# A nanobody on a bacterial winged helix-turn-helix domain, mutation by mutation

The feature to notice on this target is a methionine standing exposed in a loop, with a leucine and an aspartate right behind it. It is a greasy knob in a site otherwise rich in charge, and a binder has to satisfy both characters. The target is a winged helix-turn-helix domain-containing protein from Bacteroidales, and the binder is a nanobody.

Target: MDKEQIGELAGIIWRTLNEKGKLSFEALLHETMLDSESVSTAIGWLAREDKIRFDEQNGITAFYVYHERYY

Starting nanobody: QVQLVESGGGLVQAGGSLRLSCAASGITLENSIAGWYRQAPGKERELVAGILIRLGRTYYADSVKGRFTISRDNAKNTVYLQMNSLKPEDTAVYYCAAKDIDPGSGPYWGQGTQVTVSS

Folding the sequences together gives this model.
């Protein structure tokens, strides 16, 4: 898996989260039909670029796109 | 208009094989993630296999690894699920699904094809 492929996978995962909202790792697998390696790699890339946030409830980690909002 | 048409289901003895086909129109599978879900009576629909064709990435559920193979034919805009060593537990309606990755549209679903595995 090379850098260009990782970028494409990251794009797929980001768009999925942006459209569907907060999703767990398992929900991402189900929603995207992607393998665990692809999803894990994309999450790592997005986290490194500060494009997503992690949320943990009851031992389950979920991911979401952070948007600046007016409050 | 996107249309997915499954075929290849039927009745087969345990240990046998079937090949499911999913022919697509209105969407180019080469630009898509495509795959198969299945649903047995009284159970939730589960993901069986997926393929991201542009990157050559495949997914298989643990229950089918080593027995099922997903593939495609670009010229026919068709995705296949080769099912070997079938078990009664594989009995379900199998649904083809596809989702365009670049505009992010979908998912689109077929009407399903019944697979029945007798002991």
């Amino acid at each position: 898996m090379d850098k260009e492929q990782i970028g494409e996978l990251a794009g797929i995962i980001w768009r999925t989260l942006n459209e569907k909202g907060k999703l767990s790792f398992e929900a991402l697998l189900h929603e995207t039909m992607l393998d665990s390696e692809s999803v894990s790699t994309a999450i790592g890339w997005l986290a490194r670029e500060d494009k997503i946030r992690f949320d943990e409830q009851n031992g389950i980690t979920a991911f979401y796109v952070y948007h600046e909002r007016y409050y | 208009q996107v249309q997915l048409v499954e075929s290849g289901g039927g009745l087969v003895q345990a240990g046998g094989s079937l090949r499911l086909s999913c022919a697509a129109s209105g969407i180019t599978l080469e630009n898509s993630i495509a795959g198969w879900y299945r649903q047995a009576p009284g159970k939730e629909r589960e993901l069986v296999a997926g393929i991201l064709i542009r990157l050559g990435r495949t997914y298989y559920a643990d229950s089918v690894k080593g027995r099922f193979t997903i593939s495609r034919d670009n010229a026919k805009n068709t995705v296949y699920l080769q099912m070997n060593s079938l078990k009664p537990e594989d009995t379900a309606v199998y649904y083809c699904a596809a989702k365009d990755i670049d505009p992010g549209s979908g998912p689109y679903w077929g009407q399903g094809t019944q697979v029945t595995v007798s002991s």

Residues are numbered sequentially along each chain as shown. The loop residues are target M33, L34 and D35. Beside them, target helices present I12, R15, T16 and E19, along with E4, Q5, E8 and L9, while H30, E31 and T32 lead into the loop.

In the starting model, binder I33 (CDR1) and framework residues Y37 and L47 gathered around target M33. CDR2 covered the E8 and D35 sides, and CDR3 reached E31, I12 and R15. Every structure here is a model, and every verdict on binding rests on a computed estimate of the interface, not on a measurement.

## R54Y + L55K + K99Y + G104K

In the baseline, binder R54 (CDR2) formed a salt bridge with target E8, and its neighbor L55 lay against Q5, E8 and L9. In CDR3, K99 paired with target E31, and G104 only grazed E19.

Together, these mutations likely disfavored complex formation, and strongly; the baseline stood. The model offered no trustworthy placement, so the new contacts are unknown. One possible factor is L55K, which put a charged side chain where a nonpolar one had been packing.

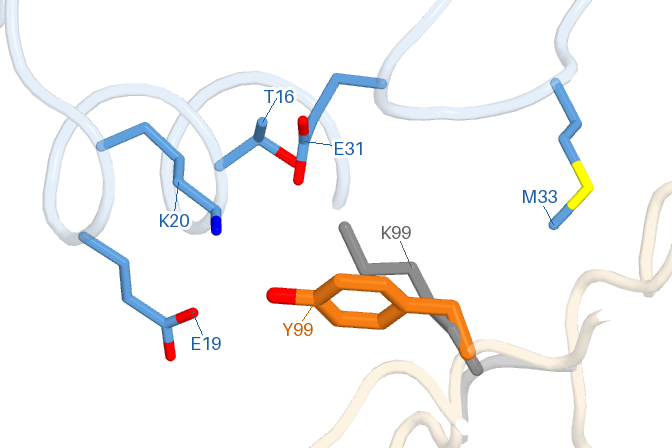
K99Y laid onto the earlier design's pose, with the old side chain in gray, the new one in orange and target residues T16, E19, K20, E31 and M33 in blue. Throughout, dashed lines are the polar contacts of just the one model drawn; a bond that most other predictions lack is treated as absent in the text.

## Y59F + I101F

Binder Y59 (CDR2) packed against target L34 and D35. I101 (CDR3) packed on I12, and its backbone hydrogen-bonded to R15.

Swapped into the baseline, the pair was predicted to leave binding about the same, and it was not adopted. F59 kept both of its neighbors and F101 kept I12, though the backbone bond to R15 disappeared. Binder Y37 also lost its contacts with target H30, while A97 gained M33. Retained nonpolar packing probably offset the losses.

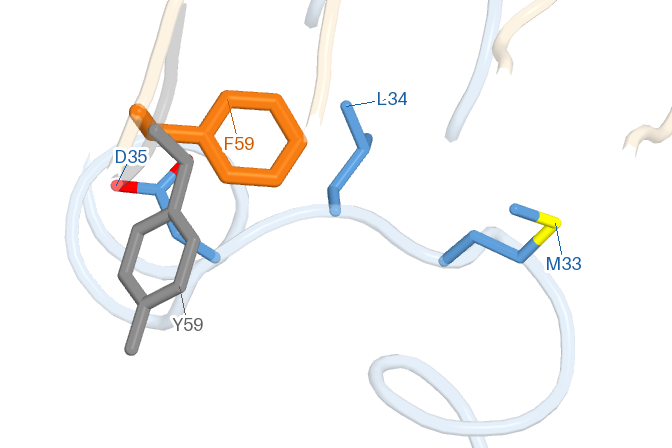
Y59F, with the old binder laid onto the new pose, beside target M33, L34 and D35.

## G50T + L52F + L55F + R57S

All four positions lie in CDR2. Binder G50 made only slight contact with target M33, L52 packed on I12 and L34, and L55 covered Q5, E8 and L9. R57 formed salt bridges with D35 and E37 and a hydrogen bond to S38.

For this mutant, the predicted strength of binding shrank, and the baseline was kept. The binder shifted in the model. F52 now met L9 and I12, F55 kept Q5 and E8, and S57 hydrogen-bonded to Q5 instead. Y37 lost both H30 and M33. The larger side chains at 50, 52 and 55 may have crowded the loop out of its earlier position.

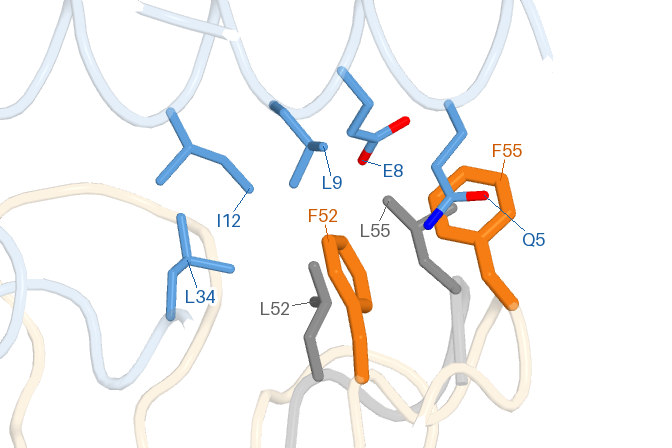
L55F and L52F near target Q5, E8, L9, I12 and L34.

## I33S + R57Y + T58L + G104S

Binder I33 (CDR1) packed on target T32, M33 and L34. R57 held its salt bridges with D35 and E37 and its bond to S38, T58 brushed D35, and G104 lightly touched E19.

Carrying these four mutations, the binder was modelled to form a far weaker interaction than the baseline's, which remained in place. No reliable pose emerged. I33S would replace a greasy side chain with a small polar one opposite M33 and L34, a plausible part of the problem.

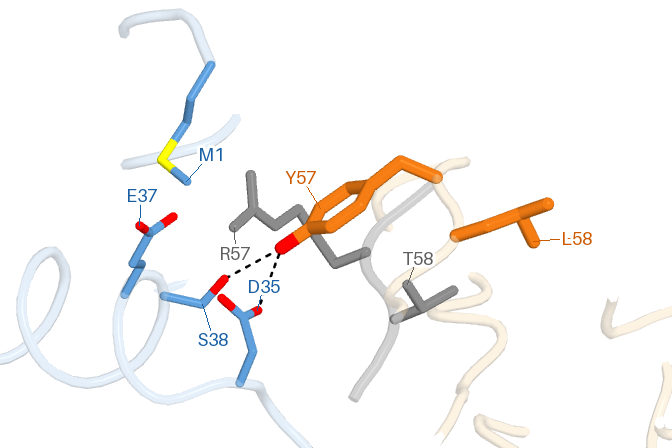
R57Y and T58L near target M1, D35, E37 and S38.

## G50F + L55H

Binder G50 sat close to target M33 with no side chain of its own, and L55 packed on Q5, E8 and L9.

In this mutant, the predicted interaction was severely weakened, so neither mutation was carried forward. The model could not place the binder with confidence. A phenylalanine where glycine had been may simply have been too large for the space.

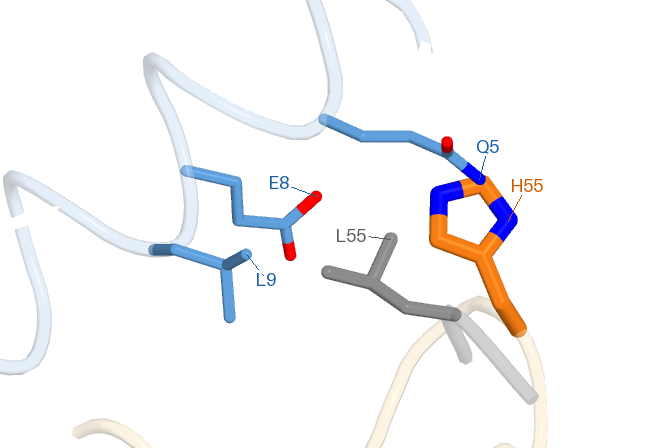
L55H laid onto the earlier design's pose, with target Q5, E8 and L9.

## R54W + Y59F

Binder R54 formed its salt bridge with target E8, and Y59 packed on L34 and D35.

The mutant's predicted grip on the target was about as tight as before, and the baseline did not change. W54 hydrogen-bonded to E8 and packed on I12, while F59 kept its two neighbors. L47, A97 and K99 gained loop contacts as Y37 let go of H30 and I33 of L34. The tryptophan's mix of polar and nonpolar contact may have compensated for the lost charge pair.

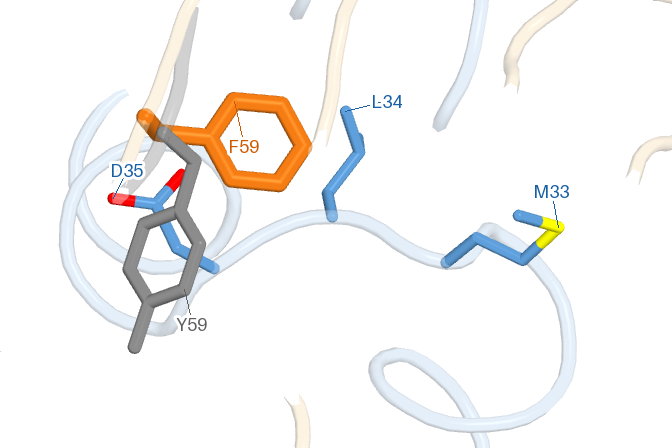
Y59F, with the old binder laid onto the new pose, beside target M33, L34 and D35.

## I101T + D102K

Binder I101 packed on target I12 and bonded to R15 through its backbone. Next to it, D102 came only marginally close to R15.

This pair likely favored complex formation, and it became the new baseline. T101 preserved both of I101's contacts, and K102 stayed just as peripheral as D102. The listed contacts therefore do not explain the predicted gain, and the two mutations cannot be separated.

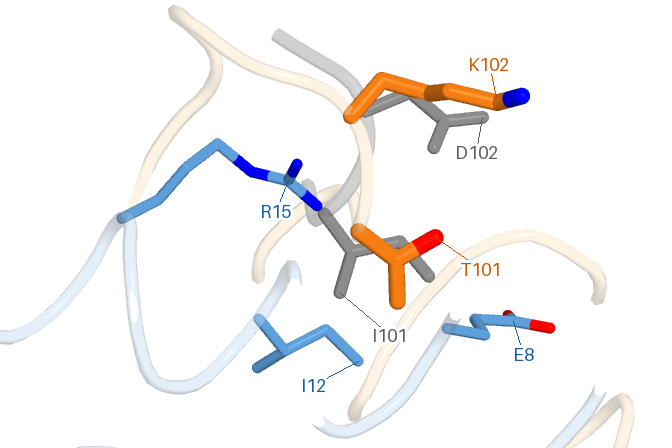
I101T and D102K near target E8, I12 and R15.

## L52V + R57V + K102S + G104V

In this baseline, binder L52 packed on target L34. R57 touched M1, formed salt bridges with D35 and E37, and bonded to S38. K102 was peripheral to R15, and G104 had no lasting contact.

Swapped into the baseline, the set was predicted to boost binding, and all four mutations were carried forward. V57 gave up the charge pairs and packed on Q5, while V52 made only light contacts. In CDR3, S102 packed on R15, and V104 packed on R15 and E19 with a backbone hydrogen bond to E19. Y59 gained a hydrogen bond to the backbone of M33. The added nonpolar surface at 104 may have helped, but the set was tested only as a whole.

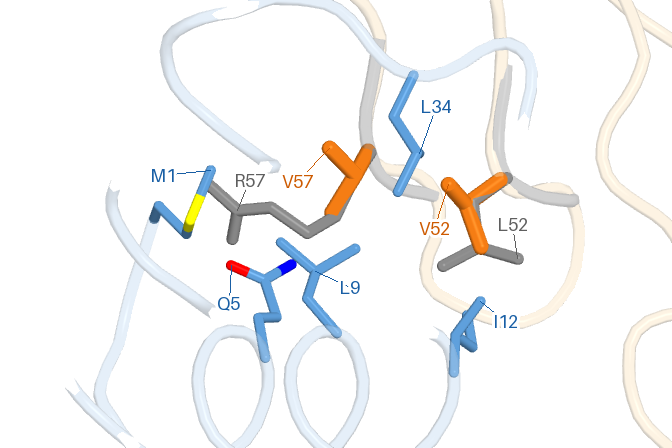
R57V and L52V, with the old binder laid onto the new pose, near target M1, Q5, L9, I12 and L34.

## L55R + Y59M + A98F + K99W

Binder L55 now bonded to target Q5 through its backbone and packed on E8 and L9. Y59 bonded to the backbone of M33 and packed on M33, L34 and D35. A98 skimmed M33, and K99 lay on E31, T32 and M33.

For this mutant, the predicted strength of binding shrank drastically, and the baseline held. There was no dependable pose to read. Y59M would remove an aromatic ring from the L34 and D35 contact, which may have contributed.

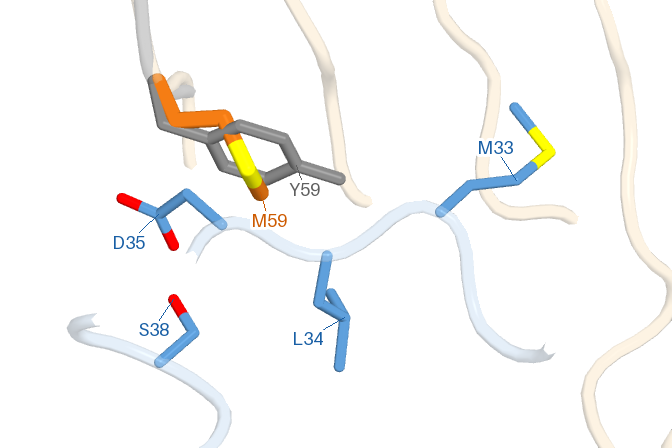
Y59M laid onto the earlier design's pose, with target M33, L34, D35 and S38.

## L55V

This mutation was tried alone. Binder L55 bonded to target Q5 through its backbone and packed on E8 and L9.

Carrying L55V, the binder was predicted to form an interaction that about matched the baseline's, so leucine stayed. V55 kept the backbone bond and packed on Q5 and E8, without L9. Both side chains are aliphatic, which probably explains the small effect.

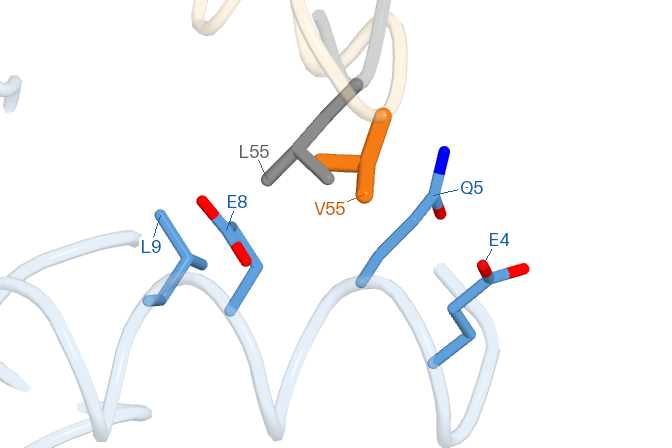
L55V near target E4, Q5, E8 and L9.

## I33V + A34V + L55V + D100A

Binder I33 packed on target I12, M33 and L34, and A34 touched M33 slightly. L55 held Q5, E8 and L9 as before, and D100 had no steady partner.

In this mutant, the predicted interaction was strengthened, and the four mutations joined the baseline. V33 kept M33 and L34, and V55 packed on E4, Q5 and E8. K99 gained a salt bridge and a side-chain hydrogen bond to the backbone of E31. Since L55V alone had changed little, the gain probably depended on its companions, though which of them mattered is unknown.

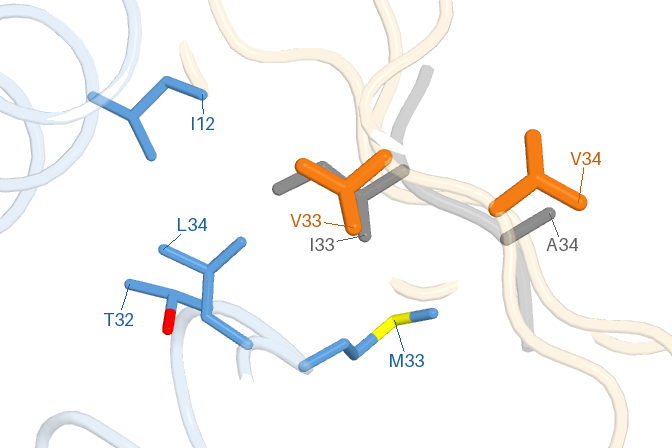
I33V and A34V near target I12, T32, M33 and L34.

## K99Y

Another mutation tried alone. Binder K99 paired with target E31, both by salt bridge and by a hydrogen bond to its backbone.

The K99Y mutant's predicted grip on the target was tighter than before, and tyrosine entered the baseline. Y99 hydrogen-bonded to T16 and packed on T16, E31 and T32. Nearby, V104 reached T16, and the backbone of G106 bonded to K20. Tyrosine pairs an aromatic face with a hydroxyl, which seems to suit this mixed surface better than a single charge did.

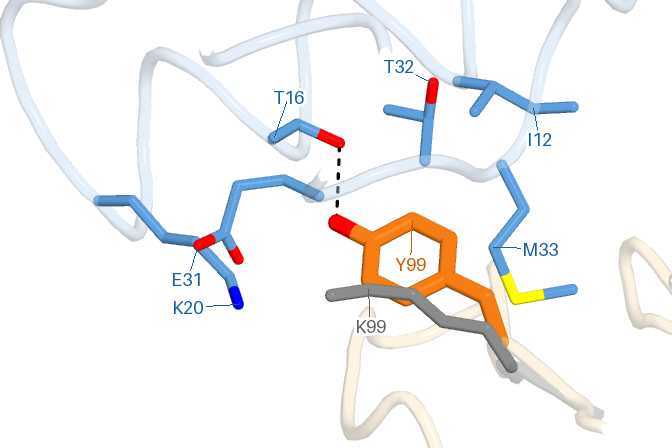
K99Y near target I12, T16, K20, E31, T32 and M33.

## Y59R + A97W + T101Y + V104K

Binder Y59 bonded to the backbone of target M33 and packed on L34 and D35. A97 packed on M33, T101 held I12 and R15, and V104 covered R15, T16 and E19.

This combination likely disfavored complex formation by a wide margin, and the baseline was retained. The new arrangement could not be modelled reliably. A97W would force a very large side chain in where alanine had fitted against M33, one possible cause among several.

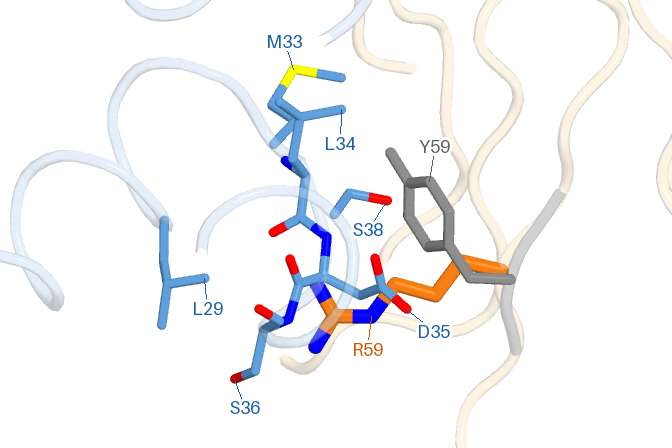
Y59R laid onto the earlier design's pose, with target L29, M33, L34, D35, S36 and S38.

## V33L + Y59A + A97D + T101L

Binder V33 packed on target M33 and L34, Y59 and A97 also met the loop, and T101 held I12 and R15.

Swapped into the baseline, these mutations were predicted to impair binding heavily, and none was kept. Again, no pose could be trusted. A97D would place a negative charge against the nonpolar M33, an unfavorable match that may have contributed.

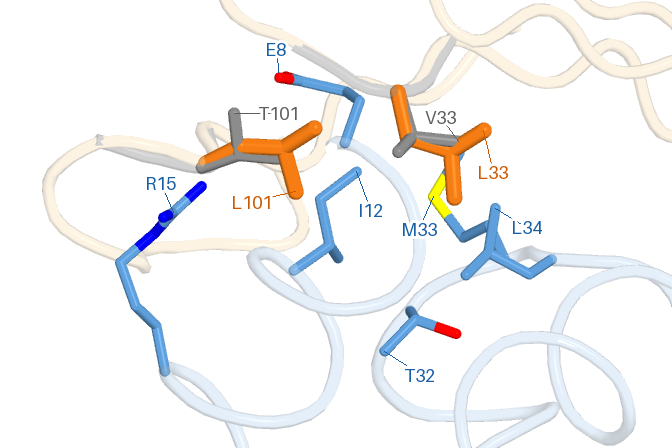
T101L and V33L laid onto the earlier design's pose, with target E8, I12, R15, T32, M33 and L34.

## R54H + V55L + Y59V + S102K

Binder R54 packed on target E8, and V55 covered E4, Q5 and E8 while its backbone bonded to Q5. Y59 held the loop, and S102 was marginal to R15.

For this mutant, the predicted strength of binding fell sharply, leaving the baseline untouched. No pose was clear enough to interpret. Y59V would remove the aromatic ring and the hydroxyl that bonded to M33, a likely but unproven contributor.

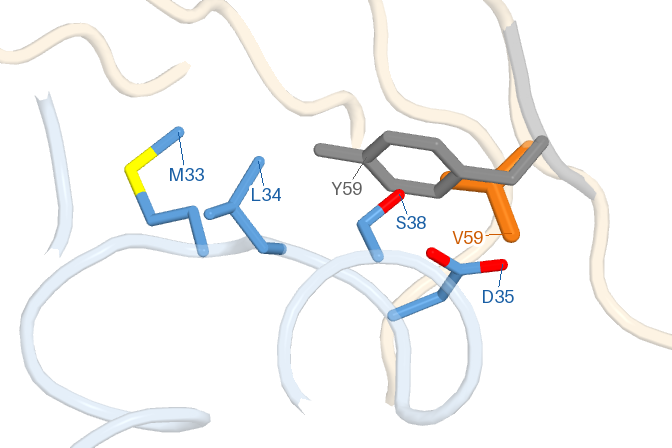
Y59V laid onto the earlier design's pose, with target M33, L34, D35 and S38.

## Y99W + S102D

Binder Y99 hydrogen-bonded to target T16 and packed on T16, E31 and T32. S102 stayed at the edge of R15.

Carrying both mutations, the binder was expected to form a weaker interaction than the baseline's, so Y99 and S102 remained. W99 kept all of Y99's contacts and added K20, and R54 regained its salt bridge with E8. However, V104 lost T16, and G106 lost its backbone bond to K20. The bulkier tryptophan may have disturbed those neighbors.

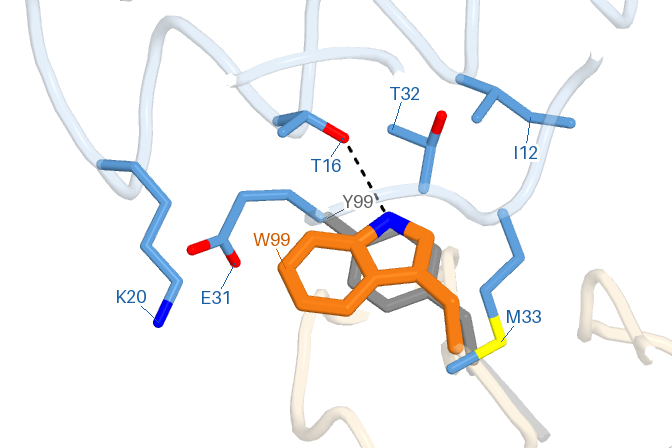
Y99W near target I12, T16, K20, E31, T32 and M33.

## The final design

The best design overall was the K99Y mutant, predicted to bind far better than the starting nanobody. It carries I33V, A34V, L52V, L55V, R57V, K99Y, D100A, I101T, D102S and G104V.

Final nanobody: QVQLVESGGGLVQAGGSLRLSCAASGITLENSVVGWYRQAPGKERELVAGIVIRVGVTYYADSVKGRFTISRDNAKNTVYLQMNSLKPEDTAVYYCAAYATSPVSGPYWGQGTQVTVSS

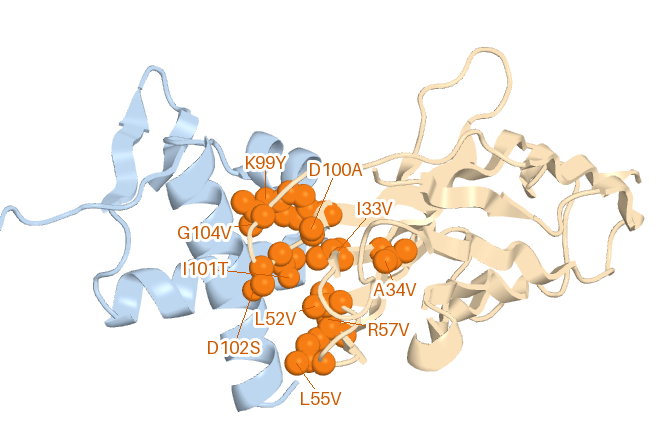
The whole final complex, with the target in pale blue, the binder in pale orange and the side chains that differ from the start as orange spheres.

## What this target wants from a binder

Around target M33 and L34, the predictions favor compact, nonpolar side chains. Valine at binder position 33 and alanine at 97 serve in the final design, while mutants carrying serine or leucine at 33, or tryptophan or aspartate at 97, fared far worse, always in company with other changes. Position 50 is best left as glycine, since both mutants that filled it lost ground.

Position 59 appears to need an aromatic ring. Phenylalanine was tolerated in two combinations, whereas every mutant with methionine, arginine, alanine or valine there did far worse. At 55, a small aliphatic residue is the safe choice: leucine and valine were nearly equivalent when compared directly, and the combinations that introduced polar or aromatic residues lost. At 57, the salt bridges with D35 and E37 seem dispensable, because a set containing valine improved without them.

The clearest lesson is at 99, where tyrosine facing T16, E31 and T32 beat lysine in a direct comparison. The same mutation also appeared in an early combination that failed, so its surroundings matter. Alongside it, threonine at 101 and valine at 104 maintain contact with I12, R15 and E19, though their individual contributions were never isolated. Position 102 gives no simple charge rule: lysine appeared in both a better and a far worse mutant.

Above all, the predictions favor modest side chains that fit closely around M33, with an aromatic residue at 59 and a tyrosine at 99, over added bulk or charge at the loop.